Biochemist: The surface our minibinder covers on the target, a bacterial DUF5606 domain-containing protein, combines loops rich in acidic residues with a partly hydrophobic helical face.

The target sequence is: MDLSKILSISGKPGLYQTMAQTKNGLVVESLADGKKFTAFSHEKISSMEEISIYTTDEDRPLKEVLKSIFTKQEGKKILSHKSSATELKAFFKEMVPDYDDENVYVSDIKKVVNWYNTLVEHDLLDLEEDEVEEVDKDEKEKGNTEGEEKPESPTTETEEK

The starting binder is: QPLSMSEVERAVRLLESPDVPDSDEALRRFERIPERIREQFGGFGGASAAERKLLHRFLRLFRRWRERRARRRAQ

In silico complex, binder last:
Amino acid sequence: MDLSKILSISGKPGLYQTMAQTKNGLVVESLADGKKFTAFSHEKISSMEEISIYTTDEDRPLKEVLKSIFTKQEGKKILSHKSSATELKAFFKEMVPDYDDENVYVSDIKKVVNWYNTLVEHDLLDLEEDEVEEVDKDEKEKGNTEGEEKPESPTTETEEK
Amino acid sequence: QPLSMSEVERAVRLLESPDVPDSDEALRRFERIPERIREQFGGFGGASAAERKLLHRFLRLFRRWRERRARRRAQ
Repeated sequence: MDLSKILSISGKPGLYQTMAQTKNGLVVESLADGKKFTAFSHEKISSMEEISIYTTDEDRPLKEVLKSIFTKQEGKKILSHKSSATELKAFFKEMVPDYDDENVYVSDIKKVVNWYNTLVEHDLLDLEEDEVEEVDKDEKEKGNTEGEEKPESPTTETEEK
Repeated sequence: QPLSMSEVERAVRLLESPDVPDSDEALRRFERIPERIREQFGGFGGASAAERKLLHRFLRLFRRWRERRARRRAQ
């Protein structure tokens, strides 16, 4: 499944699909009502591909959580995001047993549930694997470095102006 | 007061240190960071991908530190 063009915009409910890039921002279309507008660069925009869920183990990409729900629910819609907090937490714990229940709020679970149902409604979820260059991350030397020594500070190039 | 990534980086370095404090004061200081993360970013917030990785690293290290601390104090 490819969610790279599916966006969440802070302060606006629901999901949006990227239609075009302009010099002033992104032209997006609401999945809820089909209306188009320009989302400007000052707005907090998050791609569904770049969101992760806090867990007690490894960071879990939202995409993987959505795939797990889609598989377990046989591609059907799930409970409404307007369900009780107790129902939402129980469902989410069943789908993501290791989610970090100290740092993932009911309001966050509501978002995931609403996003899932929206994506199912628009046939934007599937179990098709990404045809990405899975090996492009070049084995990530981590294959043999254990106990290397102090984590070298991230070599972030600091060229910004 | 917004949470800065420099504060989170410093907390991560402390949590990774062999000399990390295990006092009640340290606990109170560390546990404020998750509260501020939730206030500023929510559960999956509007932070950049790099910021999200740092925040997740802190949360994981803090949870493990707290669990180890609790086990030591129970013995």

Structural biologist: All the structures are computed rather than measured, as is every verdict on whether a substitution helps, harms or leaves binding unchanged. Each candidate is built from and compared with the parent sequence, the best binder so far.

Biochemist: What happens with P34L and H56F?

Structural biologist: Predicted affinity is lower. In the parent, P34 on binder helix 2 grazes target N103, while H56 on helix 3 rests against target Y54 and D59 and hydrogen-bonds to D59. Phenylalanine cannot make that bond, though either substitution could be responsible. The candidate has no reliable placement on the target, so its new contacts are unknown.

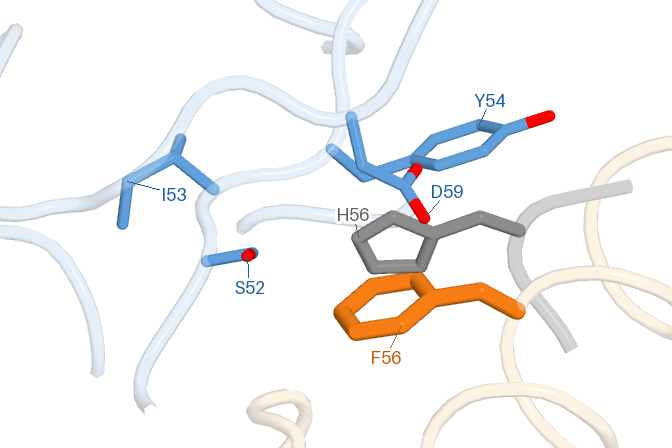
H56F near target Y54 and D59, with the old side chain gray, the new one orange and target residues blue. Dashes in these pictures mark polar contacts in a single prediction; the discussion ignores those that don't recur across predictions.

Biochemist: And R38Y, on helix 2?

Structural biologist: It is predicted to destabilize the complex greatly. The arginine lies against target Y105, whereas the tyrosine variant finds no convincing pose. An aromatic ring apparently cannot replace the long, positively charged side chain.

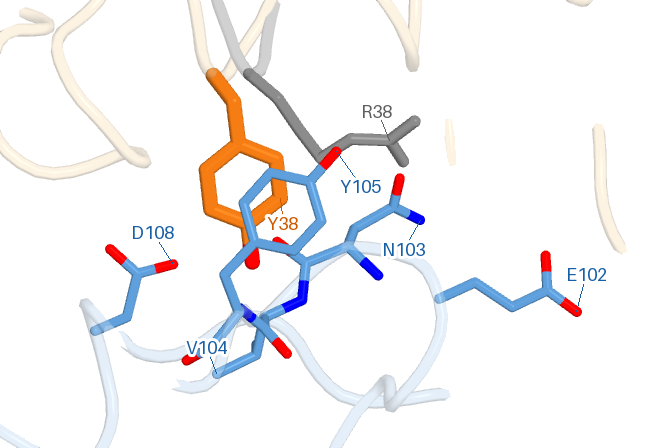
R38Y overlaid on the parent's pose, near target Y105 and D108.

Biochemist: What about E16M, R52L and R63N together?

Structural biologist: The modelled interaction gets weaker, and the pose is uncertain. Binder E16, on helix 1, has no lasting target contact. On helix 3, R52 hydrogen-bonds to the backbone of target E50, and R63 touches target T56 and forms salt bridges with D100 and E102. Losing the arginines plausibly matters, but the effects cannot be separated.

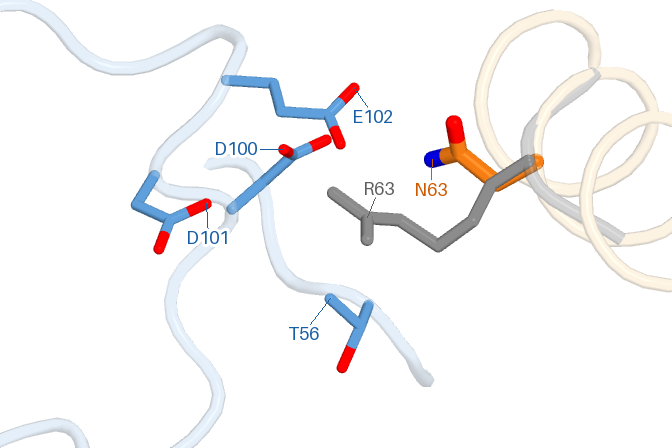
R63N overlaid on the parent's pose, near target T56, D100 and E102.

Biochemist: How does P34Y fare with R38L?

Structural biologist: Predicted affinity is much lower. The pair alters the light touch on target N103 and the packing against Y105, and no dependable arrangement emerges. Removing binder R38 is again a suspect, although P34Y may contribute.

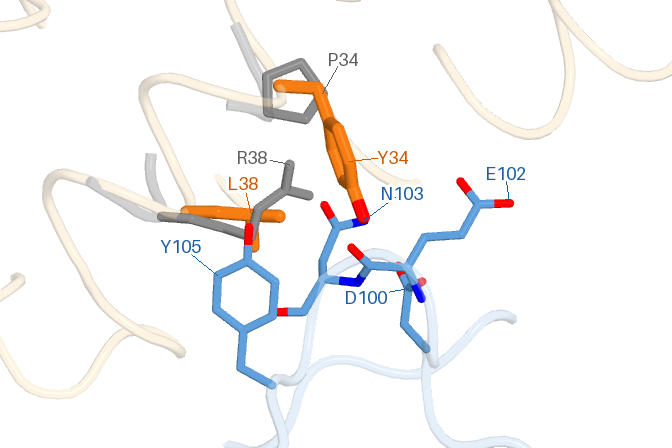
R38L and P34Y overlaid on the parent's pose, near target N103 and Y105.

Biochemist: Suppose we combine R38D, H56M and R63L.

Structural biologist: The modelled interaction becomes far weaker, with no clear pose. The original residues engage target Y105, D59 and the D100/E102 pair, respectively. Removing two positive charges and adding a negative one probably suits this acidic surface poorly.

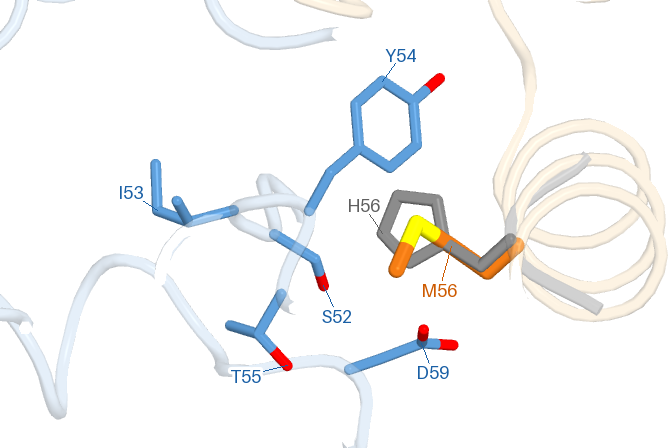
H56M overlaid on the parent's pose, near target Y54 and D59.

Biochemist: And R63L alone?

Structural biologist: That is enough to lower predicted affinity sharply. Its contacts are unresolved, but leucine cannot form salt bridges with target D100 and E102, which suggests that this charge pairing matters.

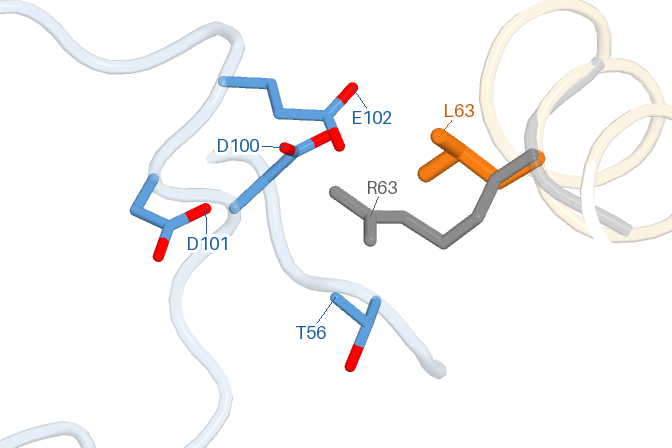
R63L overlaid on the parent's pose, near target D100 and E102.

Biochemist: What does H56Y do?

Structural biologist: It is predicted to destabilize the complex, and the binder's position becomes uncertain. Tyrosine can hydrogen-bond, but it is longer than histidine and may not reproduce its fit against target Y54 and D59.

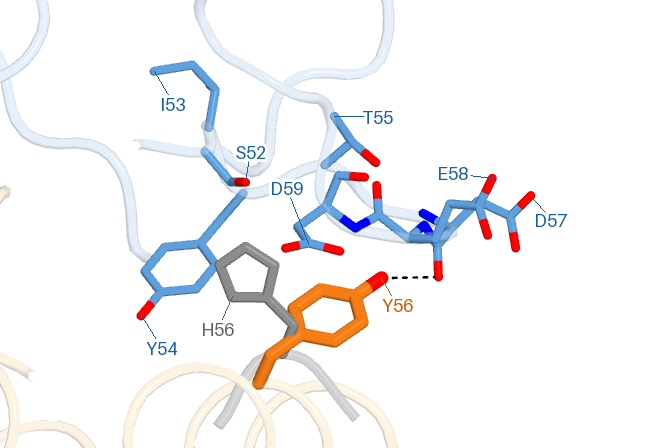
H56Y near target Y54, D57 and D59.

Biochemist: How about K53R with H56F?

Structural biologist: Predicted affinity falls, with no trustworthy pose. Binder K53, on helix 3, has no persistent target partner, and arginine preserves its charge. Suspicion therefore rests on losing the histidine's hydrogen bond to target D59, though that is not isolated here.

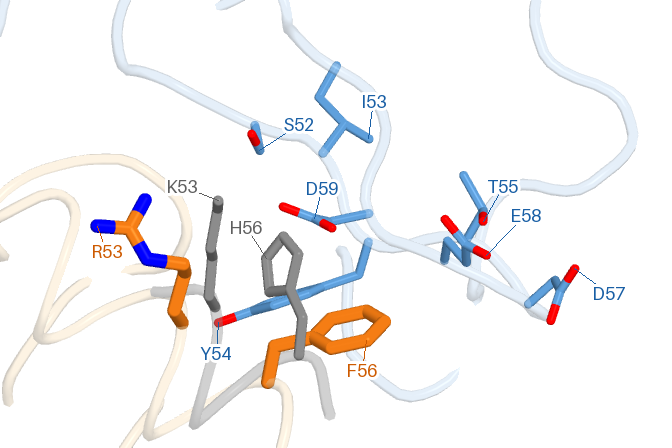
H56F and K53R near target Y54, E58 and D59.

Biochemist: What comes of L55F, also on helix 3?

Structural biologist: The modelled interaction gets much stronger, and this becomes the parent sequence. Both leucine and phenylalanine only brush target Y54, so their contacts do not explain the gain. The larger ring might help organize neighboring binder side chains.

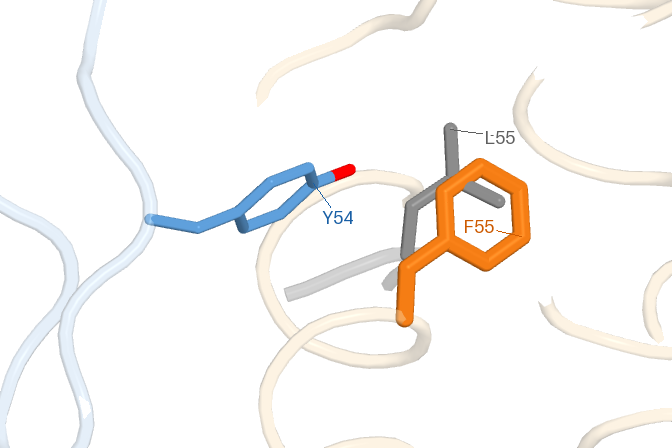
L55F beside target Y54.

Biochemist: What about R52M with L59S?

Structural biologist: Together they are predicted to destabilize the complex severely. In the new parent, binder R52 hydrogen-bonds to the backbone and side chain of target S52 and leans on Y54. Binder L59, on helix 3, sits against target Y54 and N103. The candidate cannot be placed reliably; methionine lacks arginine's hydrogen-bond donors and serine offers little packing surface, so either could hurt.

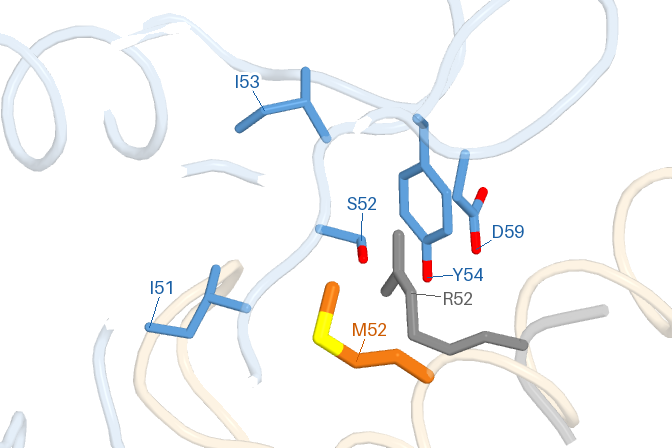
R52M near target S52, Y54 and D59.

Biochemist: And L14A, F44M and E51Q?

Structural biologist: Predicted affinity is higher, and all three pass into the parent sequence. Binder positions 14, on helix 1, and 51, on helix 3, make no sustained target contact before or after. In a binder loop, M44 nestles where the phenylalanine sits, against target I51, I53, D108, K111, V112 and W115. Binder R60 also gains a hydrogen bond to the backbone of target D57. Flexible methionine may fit its largely hydrophobic patch better, and E51Q may ease repulsion from the acidic target, but no single substitution can take the credit.

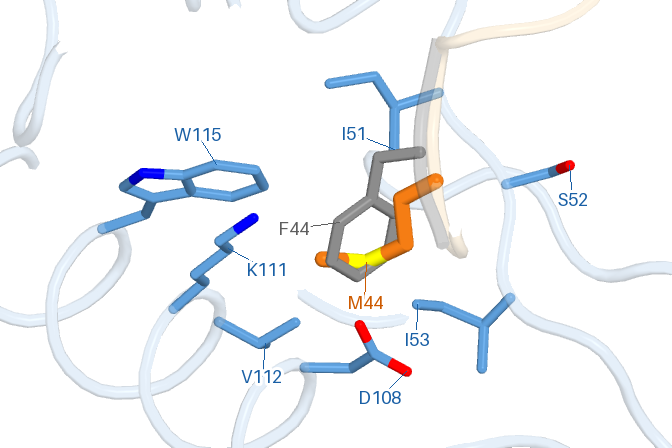
F44M among target I51, I53, V112 and W115.

Biochemist: What do R52K and L59K give?

Structural biologist: A far weaker modelled interaction, without a settled pose. Binder R52 now adds a hydrogen bond to target Y54 and a salt bridge with D59 to its bonds with S52. Lysine keeps the charge but probably cannot span that network, while L59K puts a charge at a packing site.

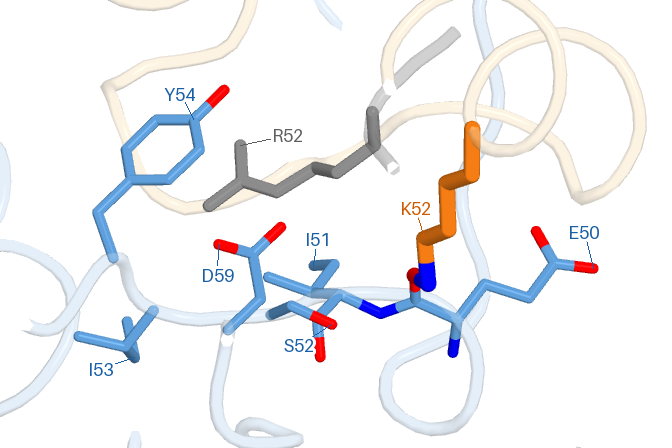
R52K near target S52, Y54 and D59.

Biochemist: And R52N by itself?

Structural biologist: Predicted affinity is lower. Asparagine keeps a hydrogen bond to target Y54 but loses the S52 contacts and the D59 salt bridge, probably because it is short and neutral. Binder M44 gains backbone hydrogen bonds to target D108 and K111 while losing its packing against K111, and binder R63 loses a salt bridge with target D101.

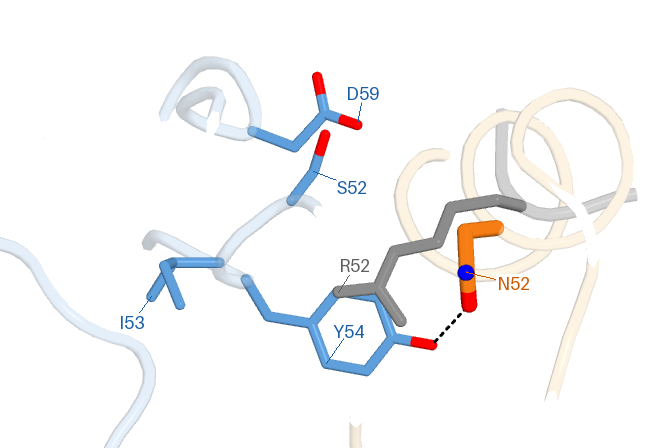
R52N near target S52, Y54 and D59.

Biochemist: How does R38K compare with the parent?

Structural biologist: It is predicted to destabilize the complex substantially. In this parent, R38 lies against target Y105, hydrogen-bonds to S107 and forms a salt bridge with D108. Lysine retains only the Y105 contact, suggesting that arginine's reach and branched tip matter beyond charge. Binder H56 gains packing against target D57, but H56 and R60 lose their hydrogen bonds to the target backbone at D59 and D57, respectively.

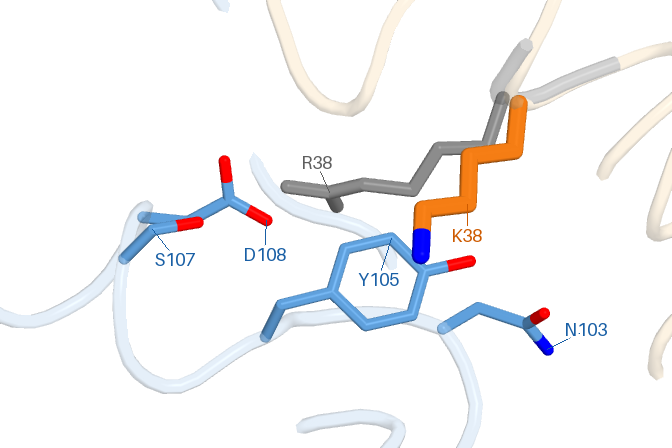
R38K near target Y105, S107 and D108.

Biochemist: What happens with M44Q and F55Y?

Structural biologist: Predicted affinity drops steeply, and no clear binding arrangement remains. Glutamine brings a polar amide to the position facing target I51, I53, V112 and W115, a likely penalty. The added hydroxyl at binder position 55, near target Y54, could also contribute.

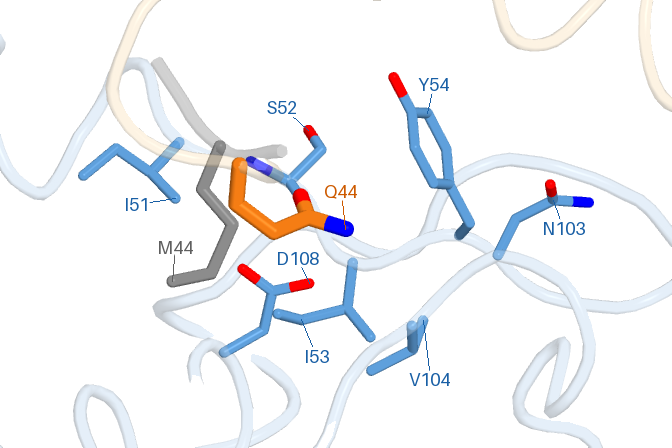
M44Q near target I51, I53 and D108.

Biochemist: And Q1G with L59F?

Structural biologist: The pair is predicted to stabilize the complex, and both join the parent sequence. Neither residue at the binder's N-terminus contacts the target consistently. F59 keeps leucine's partners, target Y54 and N103, while binder H56 loses a hydrogen bond to the backbone of target D59. Aromatic packing against target Y54 is a plausible benefit, though Q1G cannot be excluded.

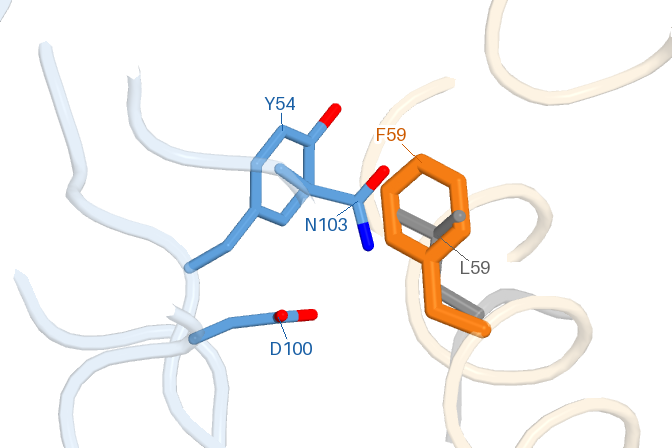
L59F near target Y54 and N103.

Biochemist: What does R63M do?

Structural biologist: The modelled interaction gets much weaker, leaving the pose undefined. Methionine is long but neutral, so, as with leucine, the likely cost is the salt bridges with target D100 and E102.

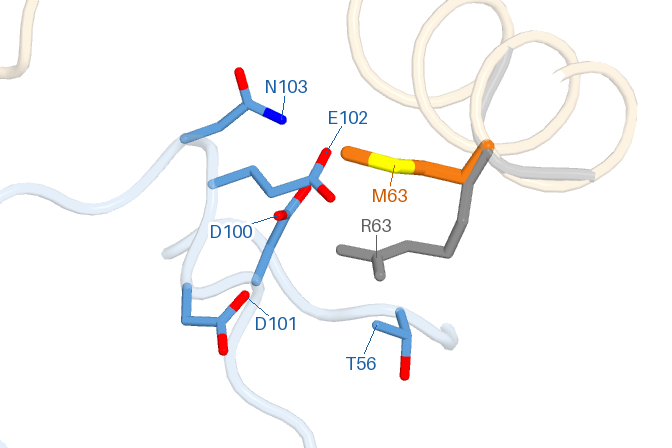
R63M overlaid on the parent's pose, near target D100 and E102.

Biochemist: Which design comes out best overall?

Structural biologist: The one carrying Q1G, L14A, F44M, E51Q, L55F and L59F. Its predicted affinity is far higher than the starting binder's, and its interface is modelled with confidence.

Its sequence is: GPLSMSEVERAVRALESPDVPDSDEALRRFERIPERIREQFGGMGGASAAQRKLFHRFFRLFRRWRERRARRRAQ

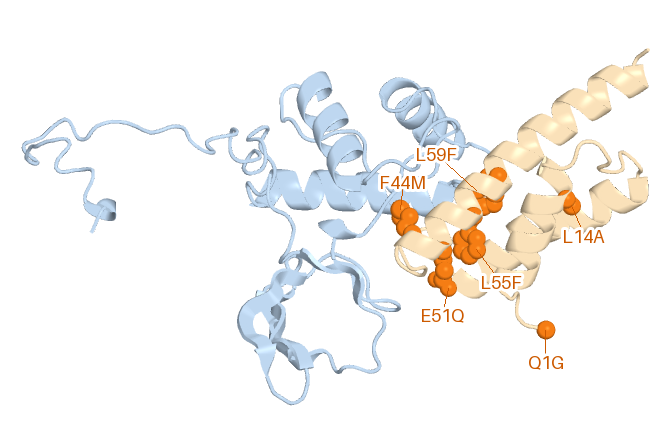
The final complex, with the target pale blue, the binder pale orange and side chains that differ from the start as orange spheres.

Biochemist: So what does this target want from a binder?

Structural biologist: The predictions favor arginines facing its acidic residues: binder R38 for target Y105, S107 and D108, binder R52 for target S52, Y54 and D59, and binder R63 for target D100 and E102. They also favor histidine at binder position 56, which in the final model rests against target Y54, E58 and D59 and hydrogen-bonds to the backbone of T55 and D57. Binder R66 pairs with target E102, and the backbone of binder G45 bonds to target S46, though neither position is varied.

For packing, the predictions favor a hydrophobic side chain such as methionine at binder position 44, phenylalanine at 55, and leucine or phenylalanine at 59. They argue against neutral replacements for R38, R52 or R63, against even lysine at 38, and against larger aromatic rings at 56. Polar side chains at 44 and 59 also look best avoided, though that evidence comes only from combined substitutions.